# Ranking variants of a minibinder against a Bacillales terminase

Target, a Bacillales terminase (possibly a single domain of it): MDEKKIKALKSELLKRIDKKKKVQLEKIDRYINLVEIYYSLDGAIKDHGIMITTINGSQEFTKPNPAIAEKNKVNSSLIALGKDLGLDVPIGSGEINTNGSDKSKSDLI

Starting minibinder, 66 residues: SRTRRLVRRVFDRLMRRYGGEFSPKTRRELAVVADYIAETSEGLTAEQIVADVKEVFGMARERAAQ

Computed backbone of the complex, before any changes:
């Protein structure tokens, strides 16, 4: 996610609040920070893959990229903070429109 | 557990839909990562867990398209 999209998101969020309410301004700053962290973790997974190989002495261990779990925690915080801010859908919500076919409904039941 | 069953259901559906795009190695790795998500998603909503599994598949699909 690039800076242009982040700035546009912040502008949209600021339109939804009373800017004189400092608590609401702080919540938007936290939300934007979490979005930036989310995409930083996303980039780490893209750069290193969903699996990480570590070498311990003469042995090789392959394990899931820990950034996956960290991004999950950030996503949880984004959803919770988004609800507190009155947002409709946070980043990474359950509805995905896949490129494999034109589905008439969500993959989630 | 309920979380593991949810992750399994989503994983199976996504693998059926997109599994042909992946090498056998990538398919095995996705299975391991799905289990990892189930183990590290305690206390999260079903929506959050589903989104996490879908996103991992999306990353694997993007990588496979390169």
């Amino acid at each position: 996610m690039d800076e242009k999209k982040i700035k546009a998101l912040k502008s949209e969020l600021l339109k939804r609040i009373d800017k004189k309410k400092k608590v609401q301004l702080e919540k938007i700053d936290r939300y934007i920070n979490l979005v930036e962290i989310y995409y930083s973790l996303d980039g780490a997974i893209k750069d290193h893959g969903i699996m990480i190989t570590t070498i311990n002495g003469s042995q090789e261990f392959t394990k899931p990229n820990p950034a996956i779990a960290e991004k999950n925690k950030v996503n949880s915080s984004l959803i919770a903070l988004g609800k507190d801010l009155g947002l409709d859908v946070p980043i990474g919500s359950g509805e995905i429109n896949t490129n494999g076919s034109d589905k008439s409904k969500s993959d989630l039941i | 557990s309920r979380t593991r069953r949810l992750v399994r259901r989503v994983f199976d559906r996504l693998m059926r839909r997109y599994g042909g795009e992946f090498s056998p190695k990538t398919r095995r790795e996705l299975a391991v990562v799905a289990d990892y998500i189930a183990e590290t998603s305690e206390g999260l909503t079903a929506e959050q867990i589903v989104a996490d599994v879908k996103e991992v598949f999306g990353m694997a699909r993007e990588r496979a398209a390169q």

The site combined a hydrophobic patch (target I50, M51, P64, I68 and A69) with a polar edge (target Y38, D42, K46 and K71). Binder helix 2 covered the patch and helix 3 ran along the edge, while the loop between them reached target N72 and S76.

All structures and binding changes here were computed, and none was confirmed by measurement. Each trial mutated the baseline, meaning the best binder so far.

## Trial 1: V33E

Binder V33, which rested on target I50 and M51, became glutamate. Predicted binding declined sharply, and no reliable pose emerged. Burying a charge against hydrophobic side chains was probably too costly.

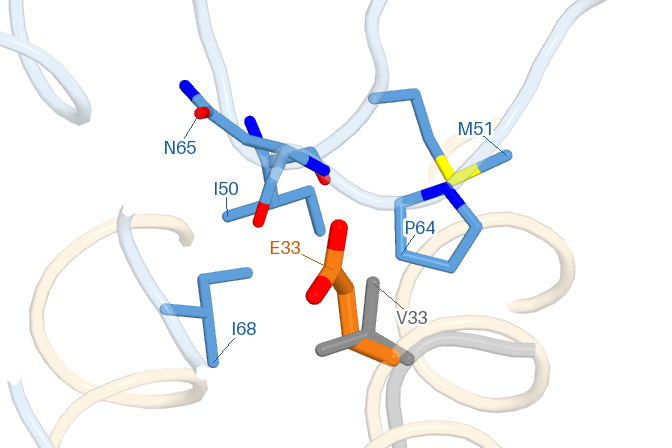
V33E overlaid on the earlier pose, with the old side chain gray, the new one orange and target I50, M51 and I68 blue. Dashes in these pictures mark polar contacts in a single prediction; some don't hold up in repeat predictions, and the text doesn't count them.

## Trial 2: E21N/T40Y

Binder E21 had no consistent target partner, and T40 touched target A69. The predicted advantage went to the baseline. The variant could not be placed confidently, and neither mutation could be blamed individually.

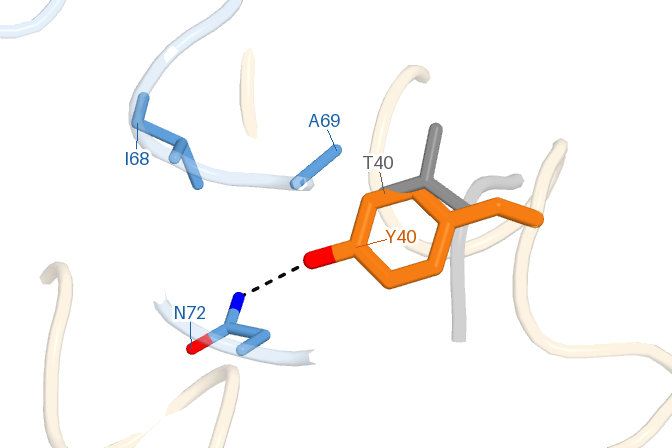
T40Y beside target I68, A69 and N72.

## Trial 3: E29L

Binder E29 lay against target M51. Leucine there greatly decreased predicted affinity and left the pose uncertain. Leucine ordinarily suits a methionine neighbor, so this contact did not explain the loss.

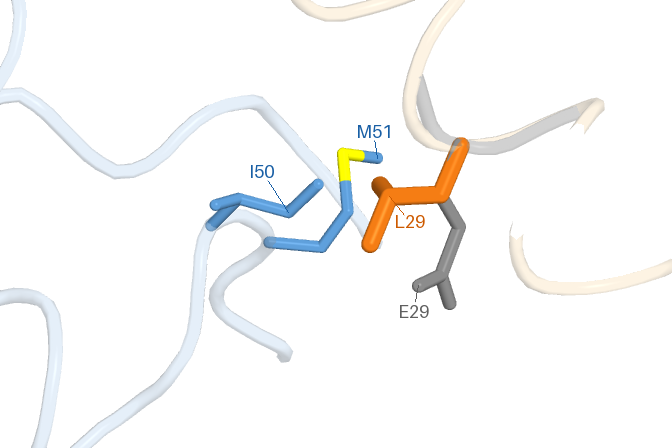
E29L overlaid on the earlier pose, near target I50 and M51.

## Trial 4: R9L/E29V

Binder R9 only grazed target I109, while E29 met target M51. Changing both brought a steep decline in predicted binding, with no dependable pose. Trial 3 made position 29 the likelier cause, though R9L was never tested alone.

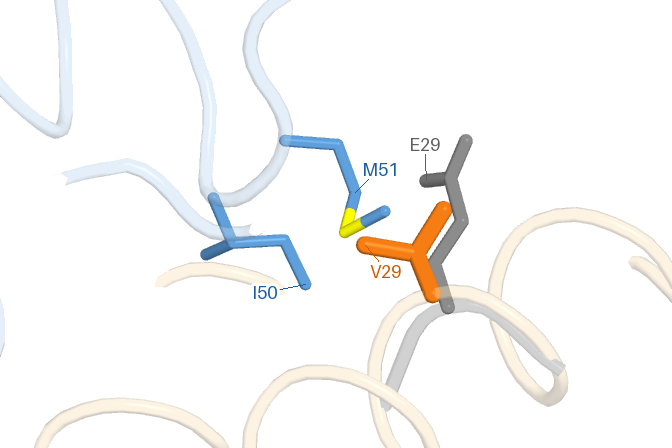
E29V superimposed on the earlier pose, with target I50 and M51.

## Trial 5: E55D

Binder E55, on helix 3, hydrogen-bonded to target Y38 and formed a salt bridge with target K71, but sat near the target's negative D42. The prediction strongly favored the variant, which became the baseline.

The pose shifted. Binder D55 kept the salt bridge, lost the hydrogen bond and remained near target D42. Binder V56 gained target I68, while binder L44 left target N72. The shorter acid may have let the helix settle better without giving up its charge pairing.

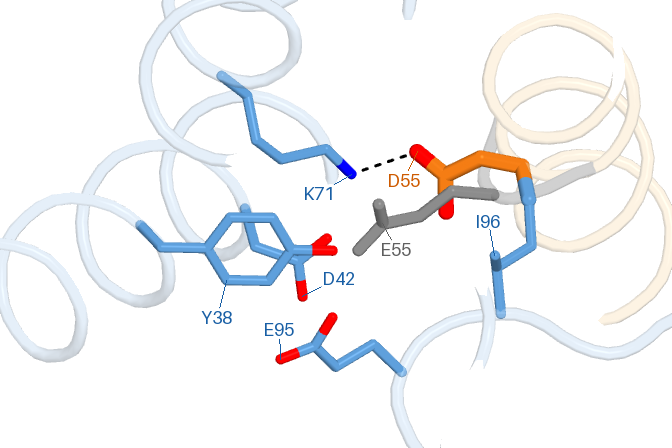
E55D among target Y38, D42 and K71.

## Trial 6: Y36W

Binder Y36 sat on target P64 and A69. Tryptophan lowered predicted affinity substantially, and no convincing pose was found. Its larger ring system may not have fit this surface.

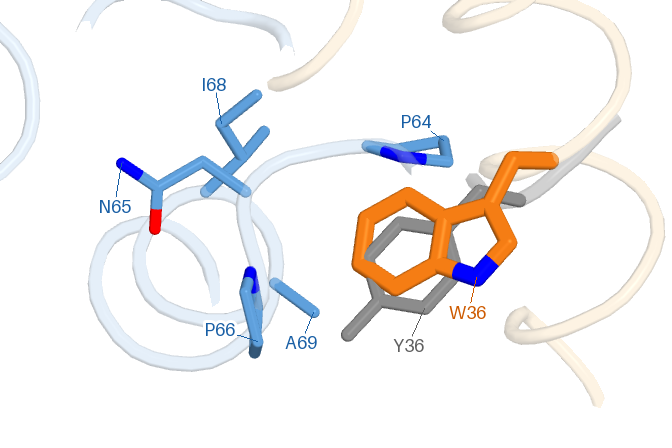
Y36W next to target P64, P66 and A69.

## Trial 7: E29K

Binder E29, beside target M51, had its charge reversed. The result was a large drop in predicted binding. Lysine still touched target M51, suggesting that glutamate supplied something beyond packing.

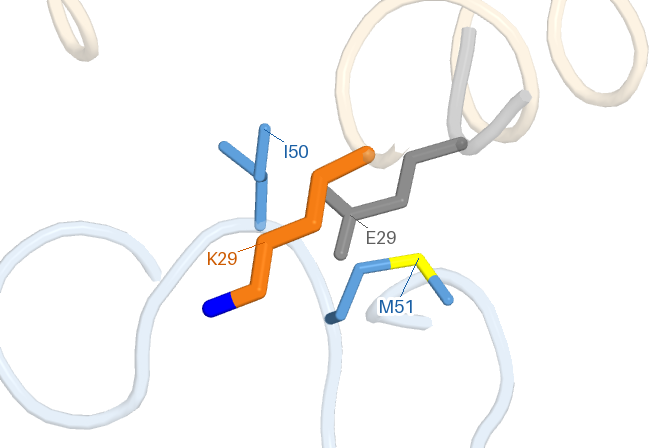
E29K alongside target I50 and M51.

## Trial 8: V33W

Binder V33 was tucked against target I50, M51 and I68. Compared with the tryptophan variant, the baseline held a wide predicted advantage. The variant had no trustworthy pose, plausibly because the ring overfilled a space suited to valine.

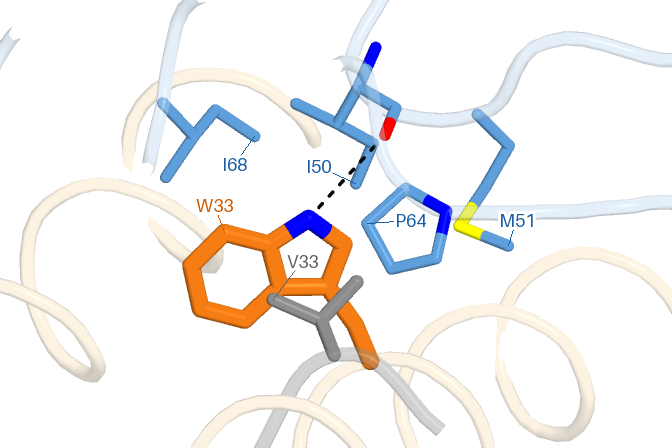
V33W amid target I50, M51, P64 and I68.

## Trial 9: E29I

Isoleucine replaced binder E29 at its contact with target M51. Predicted affinity fell heavily, and the pose was unresolved. Every substitution tried here removed the negative charge, which may have mattered, although no charged partner appeared on the target.

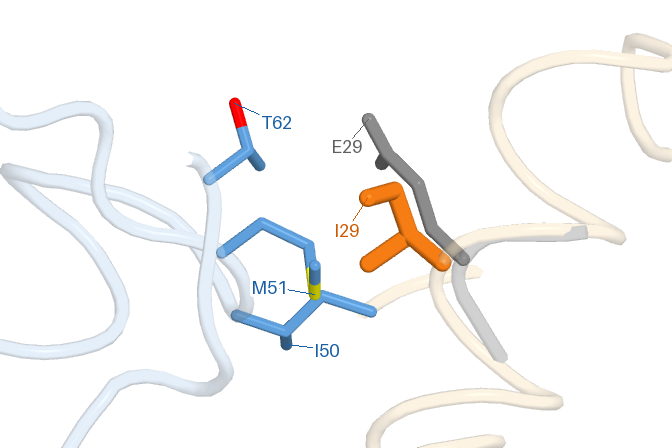
E29I overlaid on the earlier pose, near target I50, M51 and T62.

## Trial 10: M59Y

Binder M59, which touched target I45 from helix 3, became tyrosine. Predicted binding improved, and M59Y joined E55D in the baseline.

The tyrosine lay against target D42, I45, K46 and K71, hydrogen-bonding to the aspartate and to K71. Binder R63 also gained a hydrogen bond to the backbone of target D47. A ring tipped with a hydroxyl probably suited this partly hydrophobic, partly charged surface.

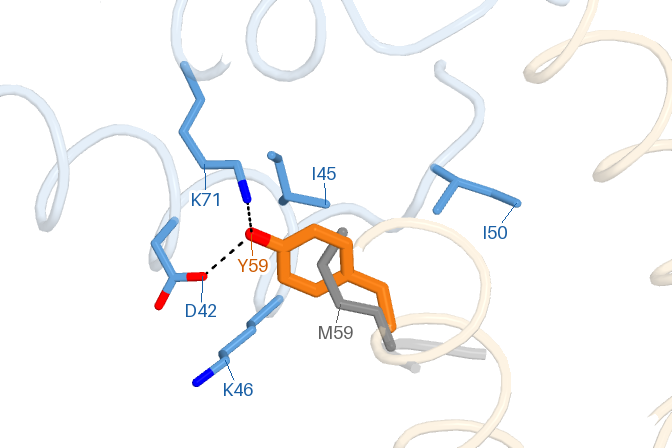
M59Y with target D42, I45, K46 and K71.

## Trial 11: V32L

Binder V32 contacted target M51 and P64. The prediction was roughly a tie, so the baseline stayed. Leucine kept only target M51, while binder V33 traded that residue for target P64. These and other small rearrangements apparently canceled out.

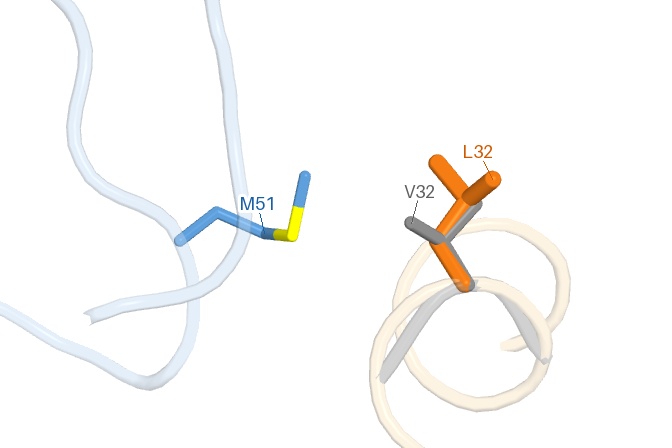
V32L beside target M51, with the old binder overlaid on the new pose.

## Trial 12: L30V/E62D

Binder L30 leaned on target I50, and binder E62 just brushed target K46. Shortening both hardly altered predicted affinity, and neither mutation was kept. The valine scarcely reached target I50, and the aspartate had no steady partner. New packing, including binder Y59 against target I50, may have compensated.

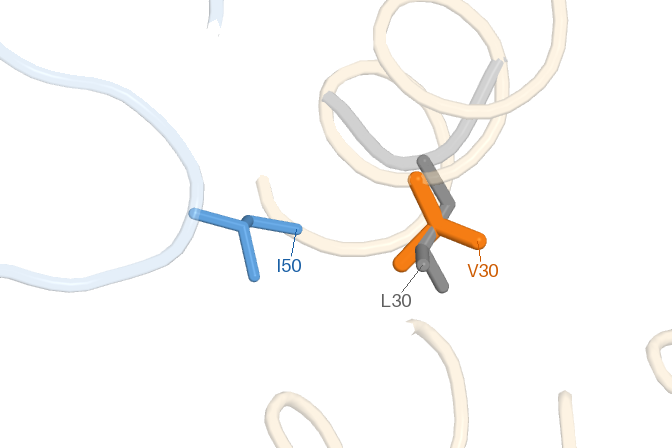
L30V next to target I50.

## Trial 13: I37L

Binder I37, in contact with target I68, became leucine. Predicted binding was essentially unchanged, so isoleucine stayed. Leucine only skimmed target I68 and N72, suggesting that snug packing here was not critical.

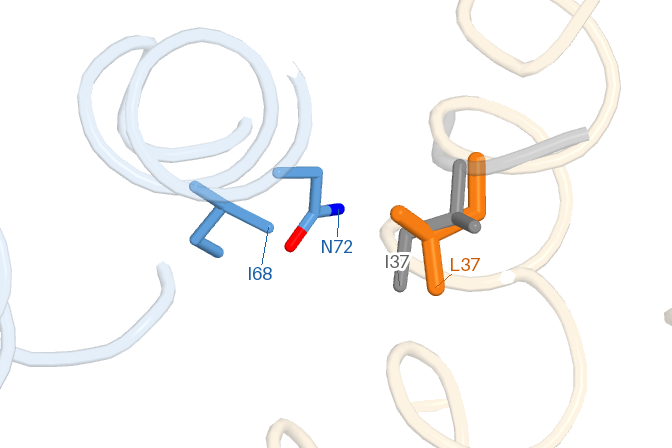
I37L near target I68 and N72.

## Trial 14: L30A/Y59R

Binder L30 touched target I50, while binder Y59 covered target I45 and K46 and hydrogen-bonded to target D42 and K71. The baseline came out far ahead in predicted binding.

Alanine barely reached target I50. Arginine formed a salt bridge with target D42 but brought positive charge close to target K71, and binder R63 lost its hydrogen bonds to the target backbone. Repulsion and lost packing could both have contributed, since the mutations were not separated.

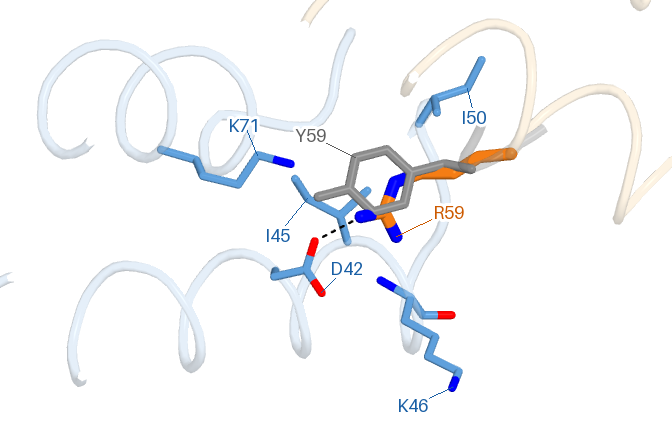
Y59R among target D42, I45, I50 and K71.

## Trial 15: T40Y/L44N

Binder T40 met target A69, and binder L44, in the loop, lightly touched target S76. The pair left predicted affinity about level and was not retained.

Tyrosine spread over target I68, A69 and N72, and asparagine hydrogen-bonded to target N72. Losses elsewhere, such as binder I37 leaving target I68, may have offset this. T40Y thus seemed tolerable in this setting, despite the decline in trial 2.

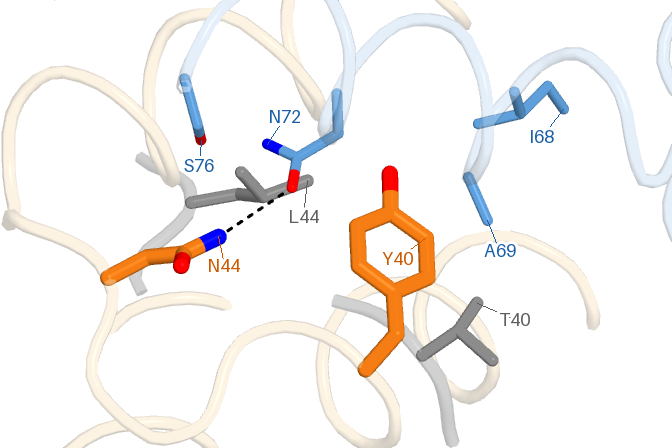
T40Y/L44N with target I68, A69, N72 and S76.

## Trial 16: T45P/Q48A

Binder T45, in the loop, had no lasting target contact, and binder Q48, on helix 3, rested on target S76 and I79. Changing both improved predicted binding, and the variant became the baseline.

Proline and alanine both touched target S76. Target N72 gained a hydrogen bond from binder S41 and packing from binder L44, though binder Y59 lost its hydrogen bond to target K71. A stiffer loop and a smaller, helix-favoring residue may have seated this end better, but neither mutation could be credited alone.

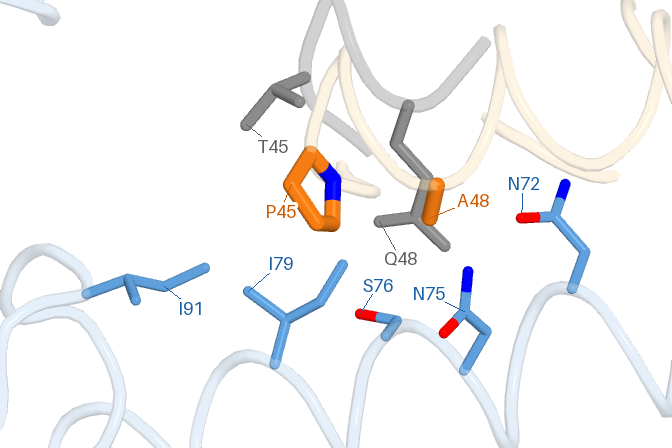
T45P/Q48A near target N72, S76 and I79.

## What the predictions favored for this target

The top-ranked design carried T45P/Q48A/E55D/M59Y and was predicted to bind far better than the start: SRTRRLVRRVFDRLMRRYGGEFSPKTRRELAVVADYIAETSEGLPAEAIVADVKDVFGYARERAAQ

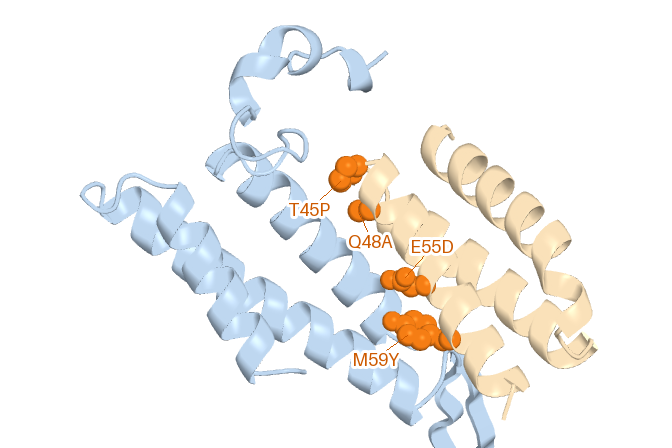
The final complex, with the target pale blue, the binder pale orange and side chains that differ from the start as orange spheres.

On the hydrophobic patch, the predictions favored a compact nonpolar side chain at binder position 33 and tyrosine over tryptophan at 36. Glutamate at binder position 29 outranked every replacement, for reasons its contact with target M51 did not reveal. Binder positions 30, 32 and 37 accepted conservative hydrophobic swaps without clear gain.

Along the polar edge, they favored a short acid at binder position 55, paired with target K71, and tyrosine at binder position 59, packed on target I45 and hydrogen-bonded to target D42. In the final model, binder D52 also paired with target K71, binder D55 hydrogen-bonded to target Y38, and binder R63 held the backbone of target K46. Near target S76, binder P45 and A48 were favored as a pair.

The binder changes to avoid, on these predictions, were an acid or a bulky ring at 33, a larger ring at 36, removal of the acid at 29, and L30A combined with Y59R.